Client: The target is small ribosomal subunit protein uS17c, or possibly one domain of it: MTSKETIGIVVSNKMDKTVTVRVKNPIAHKKYGKIITRTNKYYVHDPSNTCKIGDKVKIQETRPLSKNKRWKIIELIQH

The starting antibody Fv, numbered sequentially along each chain, is: VH: QVQLQQSGAELVRPGTSVKISCKASGYTSTDFYIGWVKQRPGHGLEWIGDILVTDGMANYNEKFKGKATLTADTSSSTAYMQLSSLTSEDSAVYFCATHFKRRLYWGQGTTLTVSS VL: DIQMTQSSSSFSVSLGDRTTITCKASEDVSFLLAWFQQKPGNAPRLLISGASRLQTGVPSRFSGSGSGKDYTLSITSLQTEDVATYYCQQTRNDSYTFGGGTKLEIK

Computed backbone of the complex, before any changes:
């Protein structure tokens, strides 16, 4: 099974080796049959504390690295 | 100001184990990682692994699985690295490191000599 | 495991010169690349993370660039305090592999 990958924006980098990444996902609205956007936030592993708020990043789902951290940075976009 | 203080130099025999400590002070937060790096003369730097001190969850370089075991004592803000089945290839300087407020801080290094 | 190759083990350079140090990864590391400086008897010092992000307190004569598998550290106007060994490190996967190092010496 291929690990999930997605792109999001860093919204917090105050934690050690961890950033919060906001991801917007389209979903179908069942009642009206239209597409809406759902926003999720993930704790994402940033092993060198490189990320800054506003960075666009690609993240990949991984084995749990802590209780709440199941994602890691796999690309810094816009460099 | 963050400081990392490592335990002193070790001289040990092949086939034994050693435990190196790294005590952090000057932190205002309990959530931090302690990373470990090996340096042999002429071989550069190797990342061994790191540990989140608050929950004890360790991450390892695959090369060091079975060689290194990382543990932590949250109450004393101390990380430990145990190296097992020592050989002459384990003779090196070992550094611990941590980030605080996006700066990287290092311990002073611990020299391990494995000699028959 | 991602292998990191620094093609030169040492350079001799003149004060004031521009010099570059190269680092090649065995796979795409997608800008997840750091540069360290180390002087004898000292711990390494982080200079650059994210391929090009200069760390606080590092002189602006240092810069990093590259993409994919190929990365460079540049030093403009070399100073005496820049004599050191320089290591790259990838943080793309869990091995966090360092390059073999490049030692700068003064001619």
């Amino acid at each position: 099974m291929t690990s999930k990958e997605t792109i999001g924006i860093v919204v917090s980098n105050k934690m050690d080796k961890t950033v919060t990444v906001r991801v917007k996902n389209p979903i179908a609205h069942k009642k009206y049959g239209k597409i809406i956007t759902r926003t999720n936030k993930y704790y994402v592993h940033d092993p060198s504390n490189t990320c800054k708020i506003g960075d666009k990043v690609k993240i990949q789902e991984t084995r749990p690295l802590s209780k709440n951290k199941r994602w890691k940075i796999i690309e810094l976009i816009q460099h | 100001q963050v400081q990392l203080q490592q335990s002193g130099a070790e001289l040990v025999r092949p086939g034994t184990s050693v435990k190196i400590s790294c005590k952090a002070s000057g932190y205002t937060s309990t959530d931090f990682y302690i990373g470990w790096v090996k340096q042999r003369p002429g071989h550069g730097l190797e990342w061994i692994g790191d540990i989140l001190v608050t929950d004890g969850m360790a991450n390892y370089n695959e090369k060091f699985k079975g060689k290194a075991t990382l543990t932590a004592d949250t109450s004393s803000s101390t990380a430990y690295m145990q190296l097992s089945s020592l050989t002459s290839e384990d003779s090196a300087v070992y550094f611990c490191a941590t980030h605080f407020k996006r700066r990287l801080y290092w311990g002073q290094g611990t020299t391990l000599t494995v000699s028959s | 495991d991602i292998q990191m190759t620094q093609s030169s083990s040492s350079f001799s350079v003149s004060l004031g010169d521009r010099t570059t140090i190269t680092c090649k990864a065995s796979e795409d590391v997608s800008f997840l690349l750091a540069w360290f400086q180390q002087k004898p008897g000292n711990a390494p010092r982080l200079l650059i993370s994210g391929a090009s992000r200069l760390q606080t307190g590092v002189p602006s004569r240092f810069s990093g660039s590259g993409s994919g598998k190929d990365y460079t550290l540049s030093i403009t106007s070399l100073q005496t305090e820049d004599v050191a060994t320089y290591y790259c490190q990838q943080t793309r996967n869990d091995s966090y592999t360092f390059g073999g190092g490049t030692k700068l010496e003064i001619k």

Consultant: All the structures and binding effects we discuss are computed predictions, not measurements.

Client: In the first round, does heavy-chain F32H strengthen or weaken the complex with the target?

Consultant: It is predicted to strengthen it. This CDR-H1 residue only grazes target D16, whether it is phenylalanine or histidine. A more polar ring may suit an acidic neighbour, but the contacts don't explain the gain. This design becomes the reference, the best so far, on which the next substitution is made.

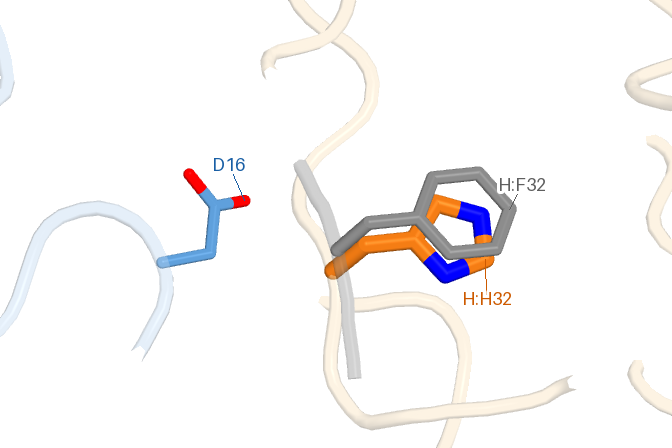
Heavy-chain F32H near target D16, with the old side chain gray, the new one orange and target residues blue. Throughout, dashed lines are the polar contacts of just the one model drawn; the text follows the consensus of the predictions, so the two can differ.

Client: Real talk, is heavy-chain H99R bad news for binding?

Consultant: Yes, predicted binding suffers. In CDR-H3, histidine rests against target N49 and hydrogen-bonds to it. Arginine lies against S48 and N49 but bonds to the S48 backbone instead, while light-chain T91 loses its packing on target P47. The compact ring probably fits here better than a long, charged side chain. H99 stays.

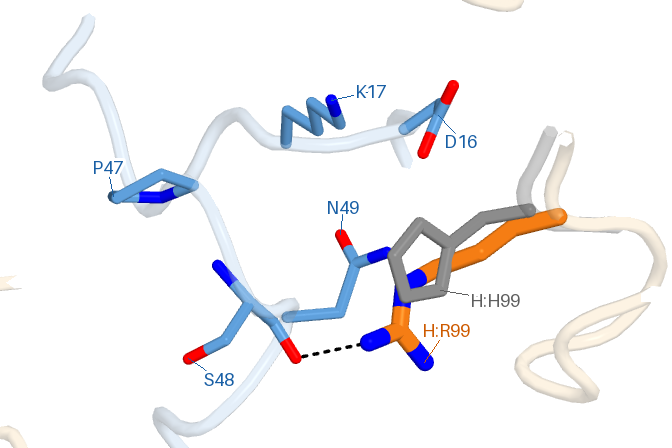
Heavy-chain H99R with target P47, S48 and N49.

Client: In which direction does light-chain R53L push binding?

Consultant: Sharply downward, in the prediction. This CDR-L2 arginine forms a salt bridge with target D55 and a hydrogen bond to the target's T50 backbone. Leucine's side chain can make neither, which may be why the variant has no reliable modelled position on the target. The reference is unchanged.

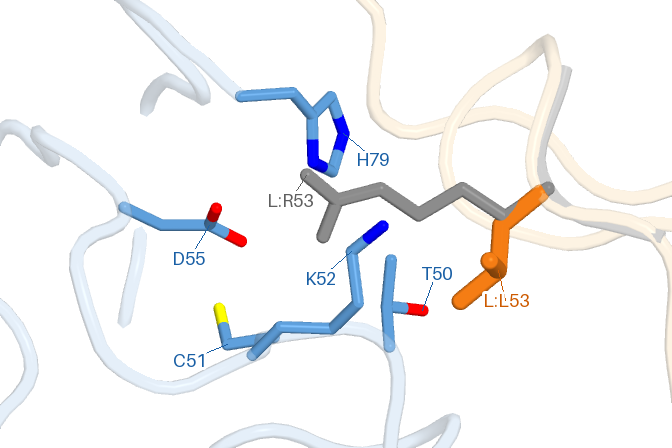
Light-chain R53L with target T50, K52 and D55.

Client: What does heavy-chain Y33I + light-chain R92K do to affinity?

Consultant: It greatly lowers predicted affinity. Heavy-chain Y33 lies against target K17 and hydrogen-bonds to K69 and, through its backbone, to D16. Light-chain R92 sits against target I74 and bonds to its backbone. The variant cannot be placed with confidence, so its contacts are unknown. Isoleucine lacks the ring and hydroxyl, and lysine offers fewer hydrogen-bonding options than arginine. Either could be responsible, and both are dropped.

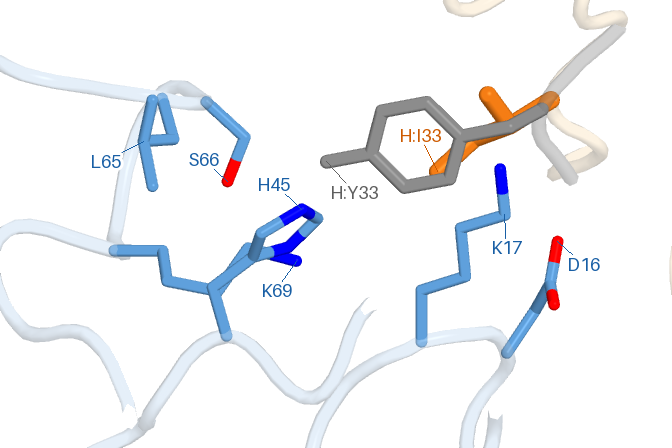
Heavy-chain Y33I, laid onto the earlier design's pose, with target D16, K17 and K69.

Client: Does heavy-chain M57I + light-chain T91S strengthen or weaken the complex?

Consultant: Neither, as modelled. In CDR-H2, methionine touches target L65 and S66, while isoleucine keeps only S66. In CDR-L3, threonine packs against target P47, while the smaller serine just brushes P47 and S48. Light-chain F31 gains contact with target H79, perhaps offsetting those losses. Neither substitution is kept.

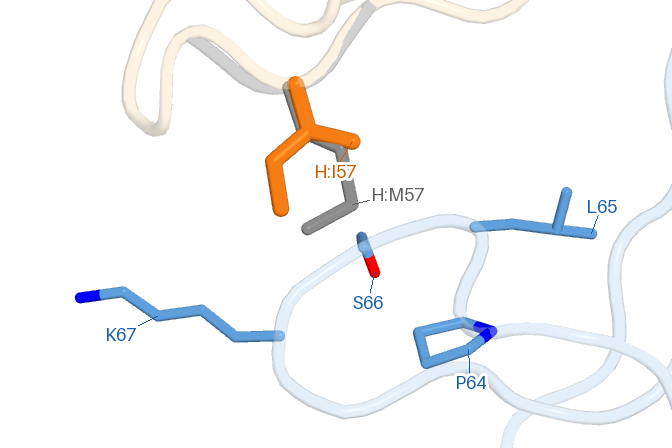
Heavy-chain M57I beside the target loop from P64 to K67.

Client: Is light-chain G50S bad news for binding?

Consultant: Yes, computed binding suffers badly. This CDR-L2 glycine makes a backbone hydrogen bond to target T50, and with serine no dependable bound arrangement emerges. There may be no room for a side chain, or the loop may need a backbone shape that glycine adopts easily. G50 remains.

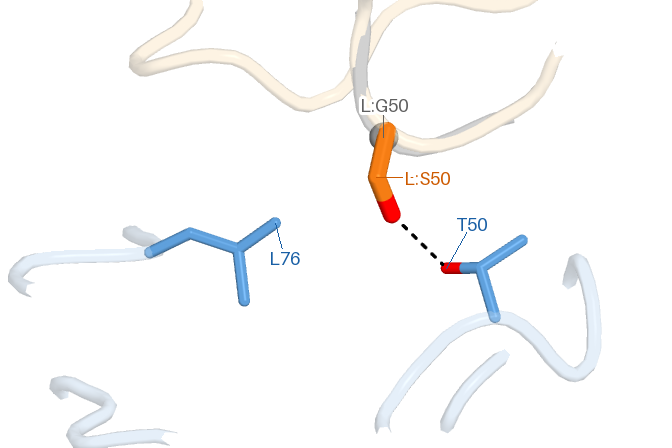
Light-chain G50S with target T50 and L76.

Client: Which way does light-chain S52N + T91F push binding?

Consultant: Upward, by prediction. Phenylalanine at 91 covers target P47 and S48, where threonine reached only P47. In CDR-L2, S52 has no steady contact, and asparagine merely skims target H79. The ring's broader packing is a plausible reason, but the two substitutions arrive together, so neither can take the credit alone. Both enter the reference.

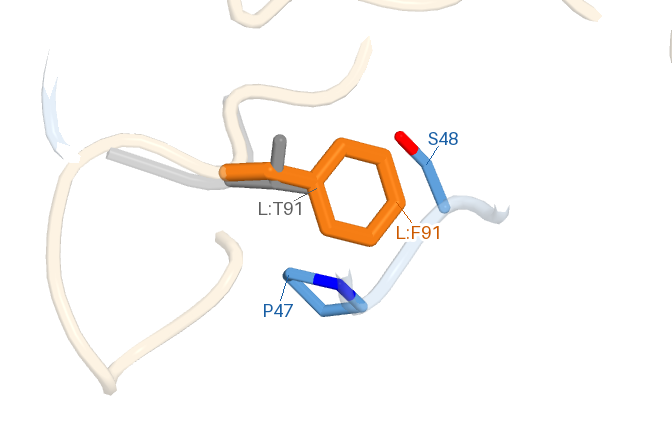
Light-chain T91F with target P47 and S48.

Client: What does heavy-chain D50L + light-chain R53Y do to affinity?

Consultant: It lowers expected affinity steeply. Heavy-chain D50, in CDR-H2, has only a glancing contact with target K17. Light-chain R53 bonds to target T50 and D55, and lies against K52 despite their like charges. The variant's placement is too uncertain to give contacts. Losing the D55 salt bridge is a likely cost, though removing the aspartate may matter too. The pair is discarded.

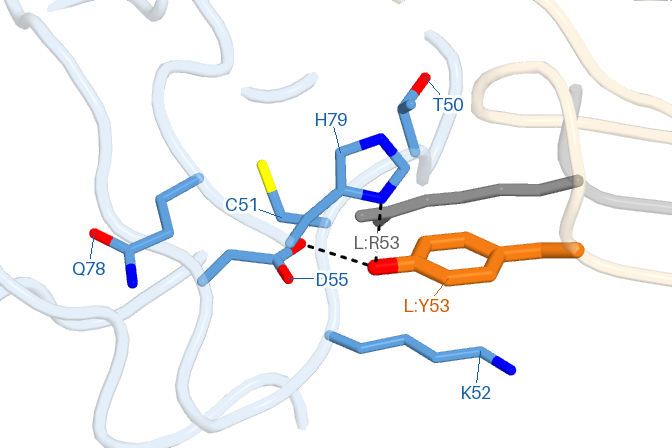
Light-chain R53Y with target T50, K52 and D55.

Client: Does heavy-chain S29F strengthen or weaken the complex?

Consultant: It strengthens the modelled complex. Neither serine nor phenylalanine at this CDR-H1 position makes lasting contact with the target, but nearby heavy-chain Y33 gains packing against target D16. The effect may be indirect, with the bulky ring helping to position the loop. S29F is carried forward in the new reference.

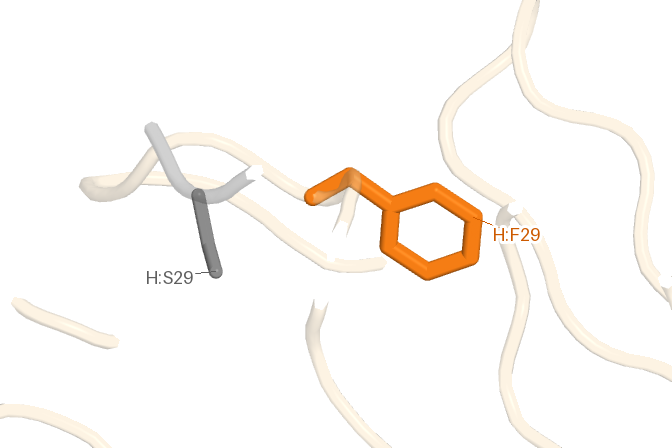
Heavy-chain S29F, with the old binder laid onto the new pose and no target residue close enough to draw.

Client: Real talk, is heavy-chain Y33W bad news?

Consultant: Yes, binding is expected to suffer. Tryptophan keeps the backbone bond to target D16 and the packing against D16 and K17, and even reaches H45. However, the hydrogen bond to target K69 disappears. The extra surface apparently fails to make up for it, so Y33 stays.

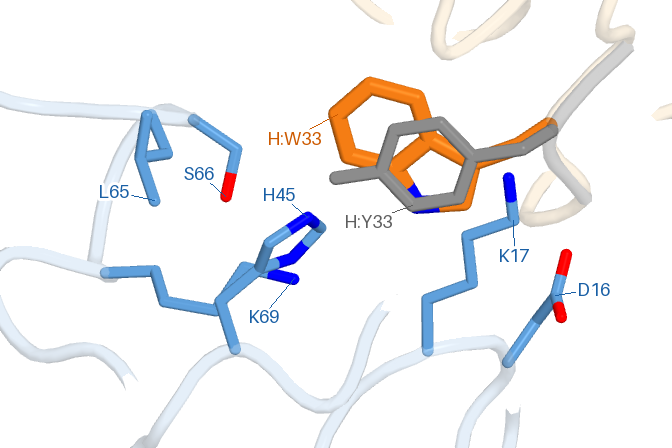
Heavy-chain Y33W with target D16, K17, H45 and K69.

Client: In which direction does light-chain S30D push binding?

Consultant: Far downward, as computed. In CDR-L1, both residues lie against target E75 and share a backbone-to-backbone hydrogen bond with L76, but aspartate puts a negative charge beside that glutamate. Light-chain S49 and G50 also lose their bonds to target T50. Repulsion and those losses seem to outweigh gains elsewhere, including a salt bridge from heavy-chain D50 to target K17. The reference keeps serine.

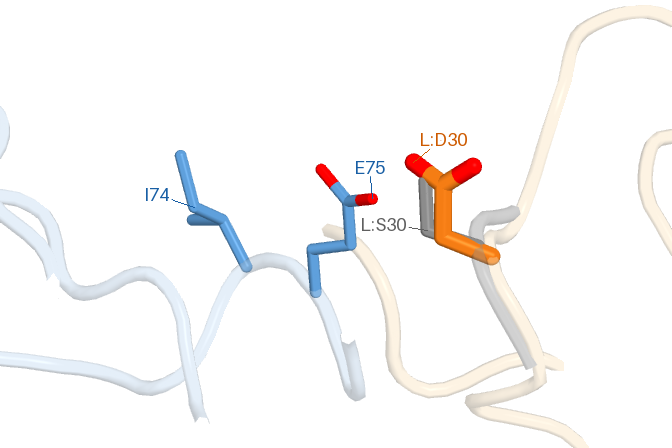
Light-chain S30D with target I74 and E75.

Client: What does light-chain F91Y do to affinity?

Consultant: It lowers predicted affinity by a wide margin. The ring still covers target P47 and S48, and the added hydroxyl bonds to T50, but light-chain G50 loses its own bond to T50. The hydroxyl may disturb a close fit there, so a new hydrogen bond need not be a net gain. F91 is retained.

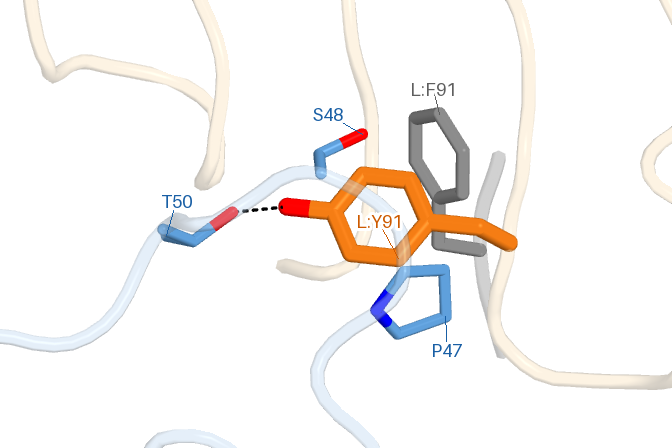
Light-chain F91Y with target P47, S48 and T50.

Client: On the current reference, does light-chain R53L strengthen or weaken the complex?

Consultant: It weakens the predicted complex. This time leucine can be placed, and it only brushes target T50 and K52. Arginine's bonds to target D55 and T50 are gone, as is the bond from light-chain G50 to T50. Removing a positive charge near K52 appears not to compensate. R53 stays.

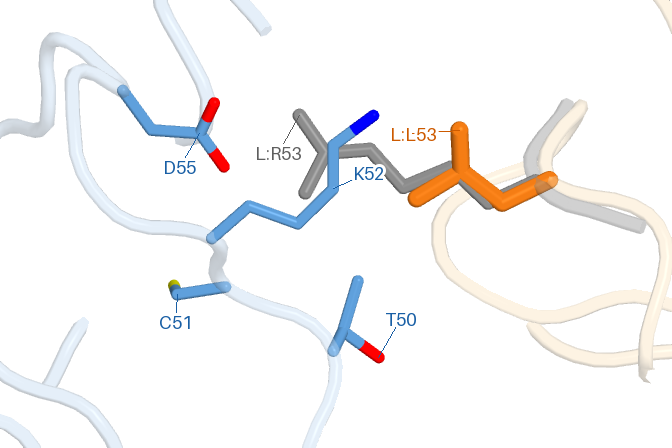
Light-chain R53L with target T50, C51, K52 and D55.

Client: Is heavy-chain Y33F bad news for binding?

Consultant: Yes, modelled binding suffers heavily. Phenylalanine preserves the contacts with target D16 and K17 but has no hydroxyl to offer K69. Elsewhere, heavy-chain D50 gains a salt bridge to target K17, while light-chain G50 loses its bond to target T50. Since only the hydroxyl is removed, this suggests that the K69 bond matters. The reference stands.

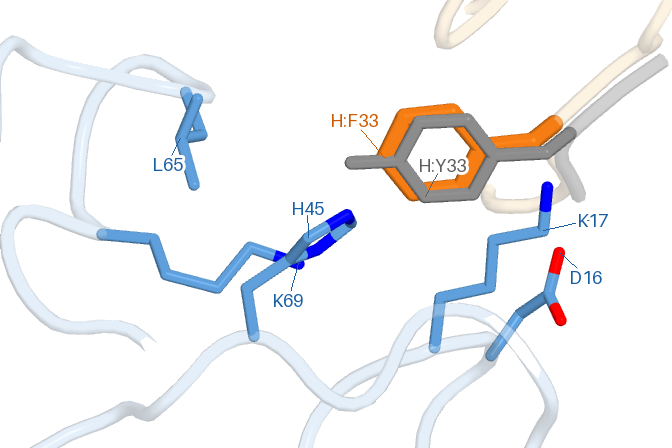
Heavy-chain Y33F with target D16, K17 and K69.

Client: Which way does heavy-chain D31L + Y33H push binding?

Consultant: Strongly downward, in the prediction. Position 31 in CDR-H1 hardly meets target D16 before or after. Histidine at 33 keeps the backbone bond to D16 and the packing against K17, and adds a hydrogen bond to D16, but loses the D16 packing and the K69 bond. That fits the other replacements of Y33, although D31L may contribute. Neither is adopted.

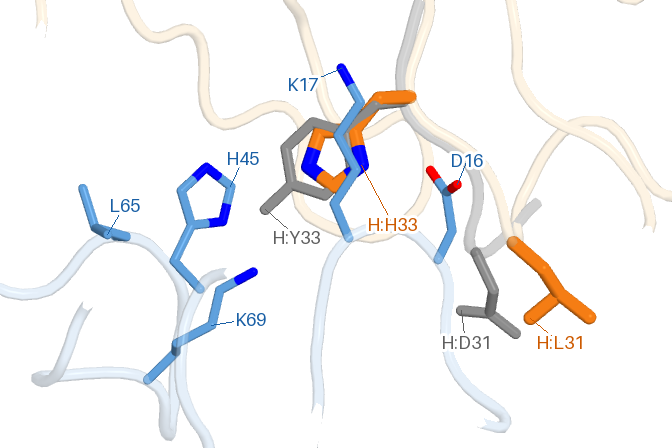
Heavy-chain D31L + Y33H with target D16, K17 and K69.

Client: Which design is best overall?

Consultant: The one carrying heavy-chain S29F + F32H and light-chain S52N + T91F. It is predicted to bind far better than the start, with a confidently modelled interface. Its sequence is: VH: QVQLQQSGAELVRPGTSVKISCKASGYTFTDHYIGWVKQRPGHGLEWIGDILVTDGMANYNEKFKGKATLTADTSSSTAYMQLSSLTSEDSAVYFCATHFKRRLYWGQGTTLTVSS VL: DIQMTQSSSSFSVSLGDRTTITCKASEDVSFLLAWFQQKPGNAPRLLISGANRLQTGVPSRFSGSGSGKDYTLSITSLQTEDVATYYCQQFRNDSYTFGGGTKLEIK

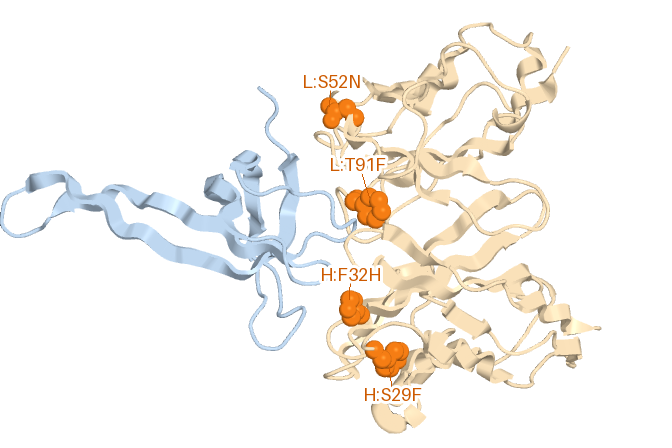
The whole final complex, with the target pale blue, the binder pale orange and side chains that differ from the start as orange spheres.

Client: So what does this target want from a binder?

Consultant: The predictions favor tyrosine at heavy-chain 33, with its ring against target D16 and K17 and its hydroxyl reaching K69. Around the target's P47 to T50 loop, they favor histidine at heavy-chain 99, glycine at light-chain 50 and phenylalanine at light-chain 91, the last in company with light-chain N52. Arginine at light-chain 53 links target T50 and D55. In CDR-H1, F29 and H32 are preferred despite little or no direct contact.

The modelled interface also rests on light-chain F31 and L32 covering the target's hydrophobic I73, I74 and L76 between them, heavy-chain R102 and light-chain R92 bonding to the target backbone, and light-chain D94 pairing with target K72. No round tests those positions alone.

The predictions argue against a negative charge at light-chain 30 beside target E75, a hydroxyl on the ring at light-chain 91, and giving up the bonds to target K69, D55 or T50 for extra contacts elsewhere.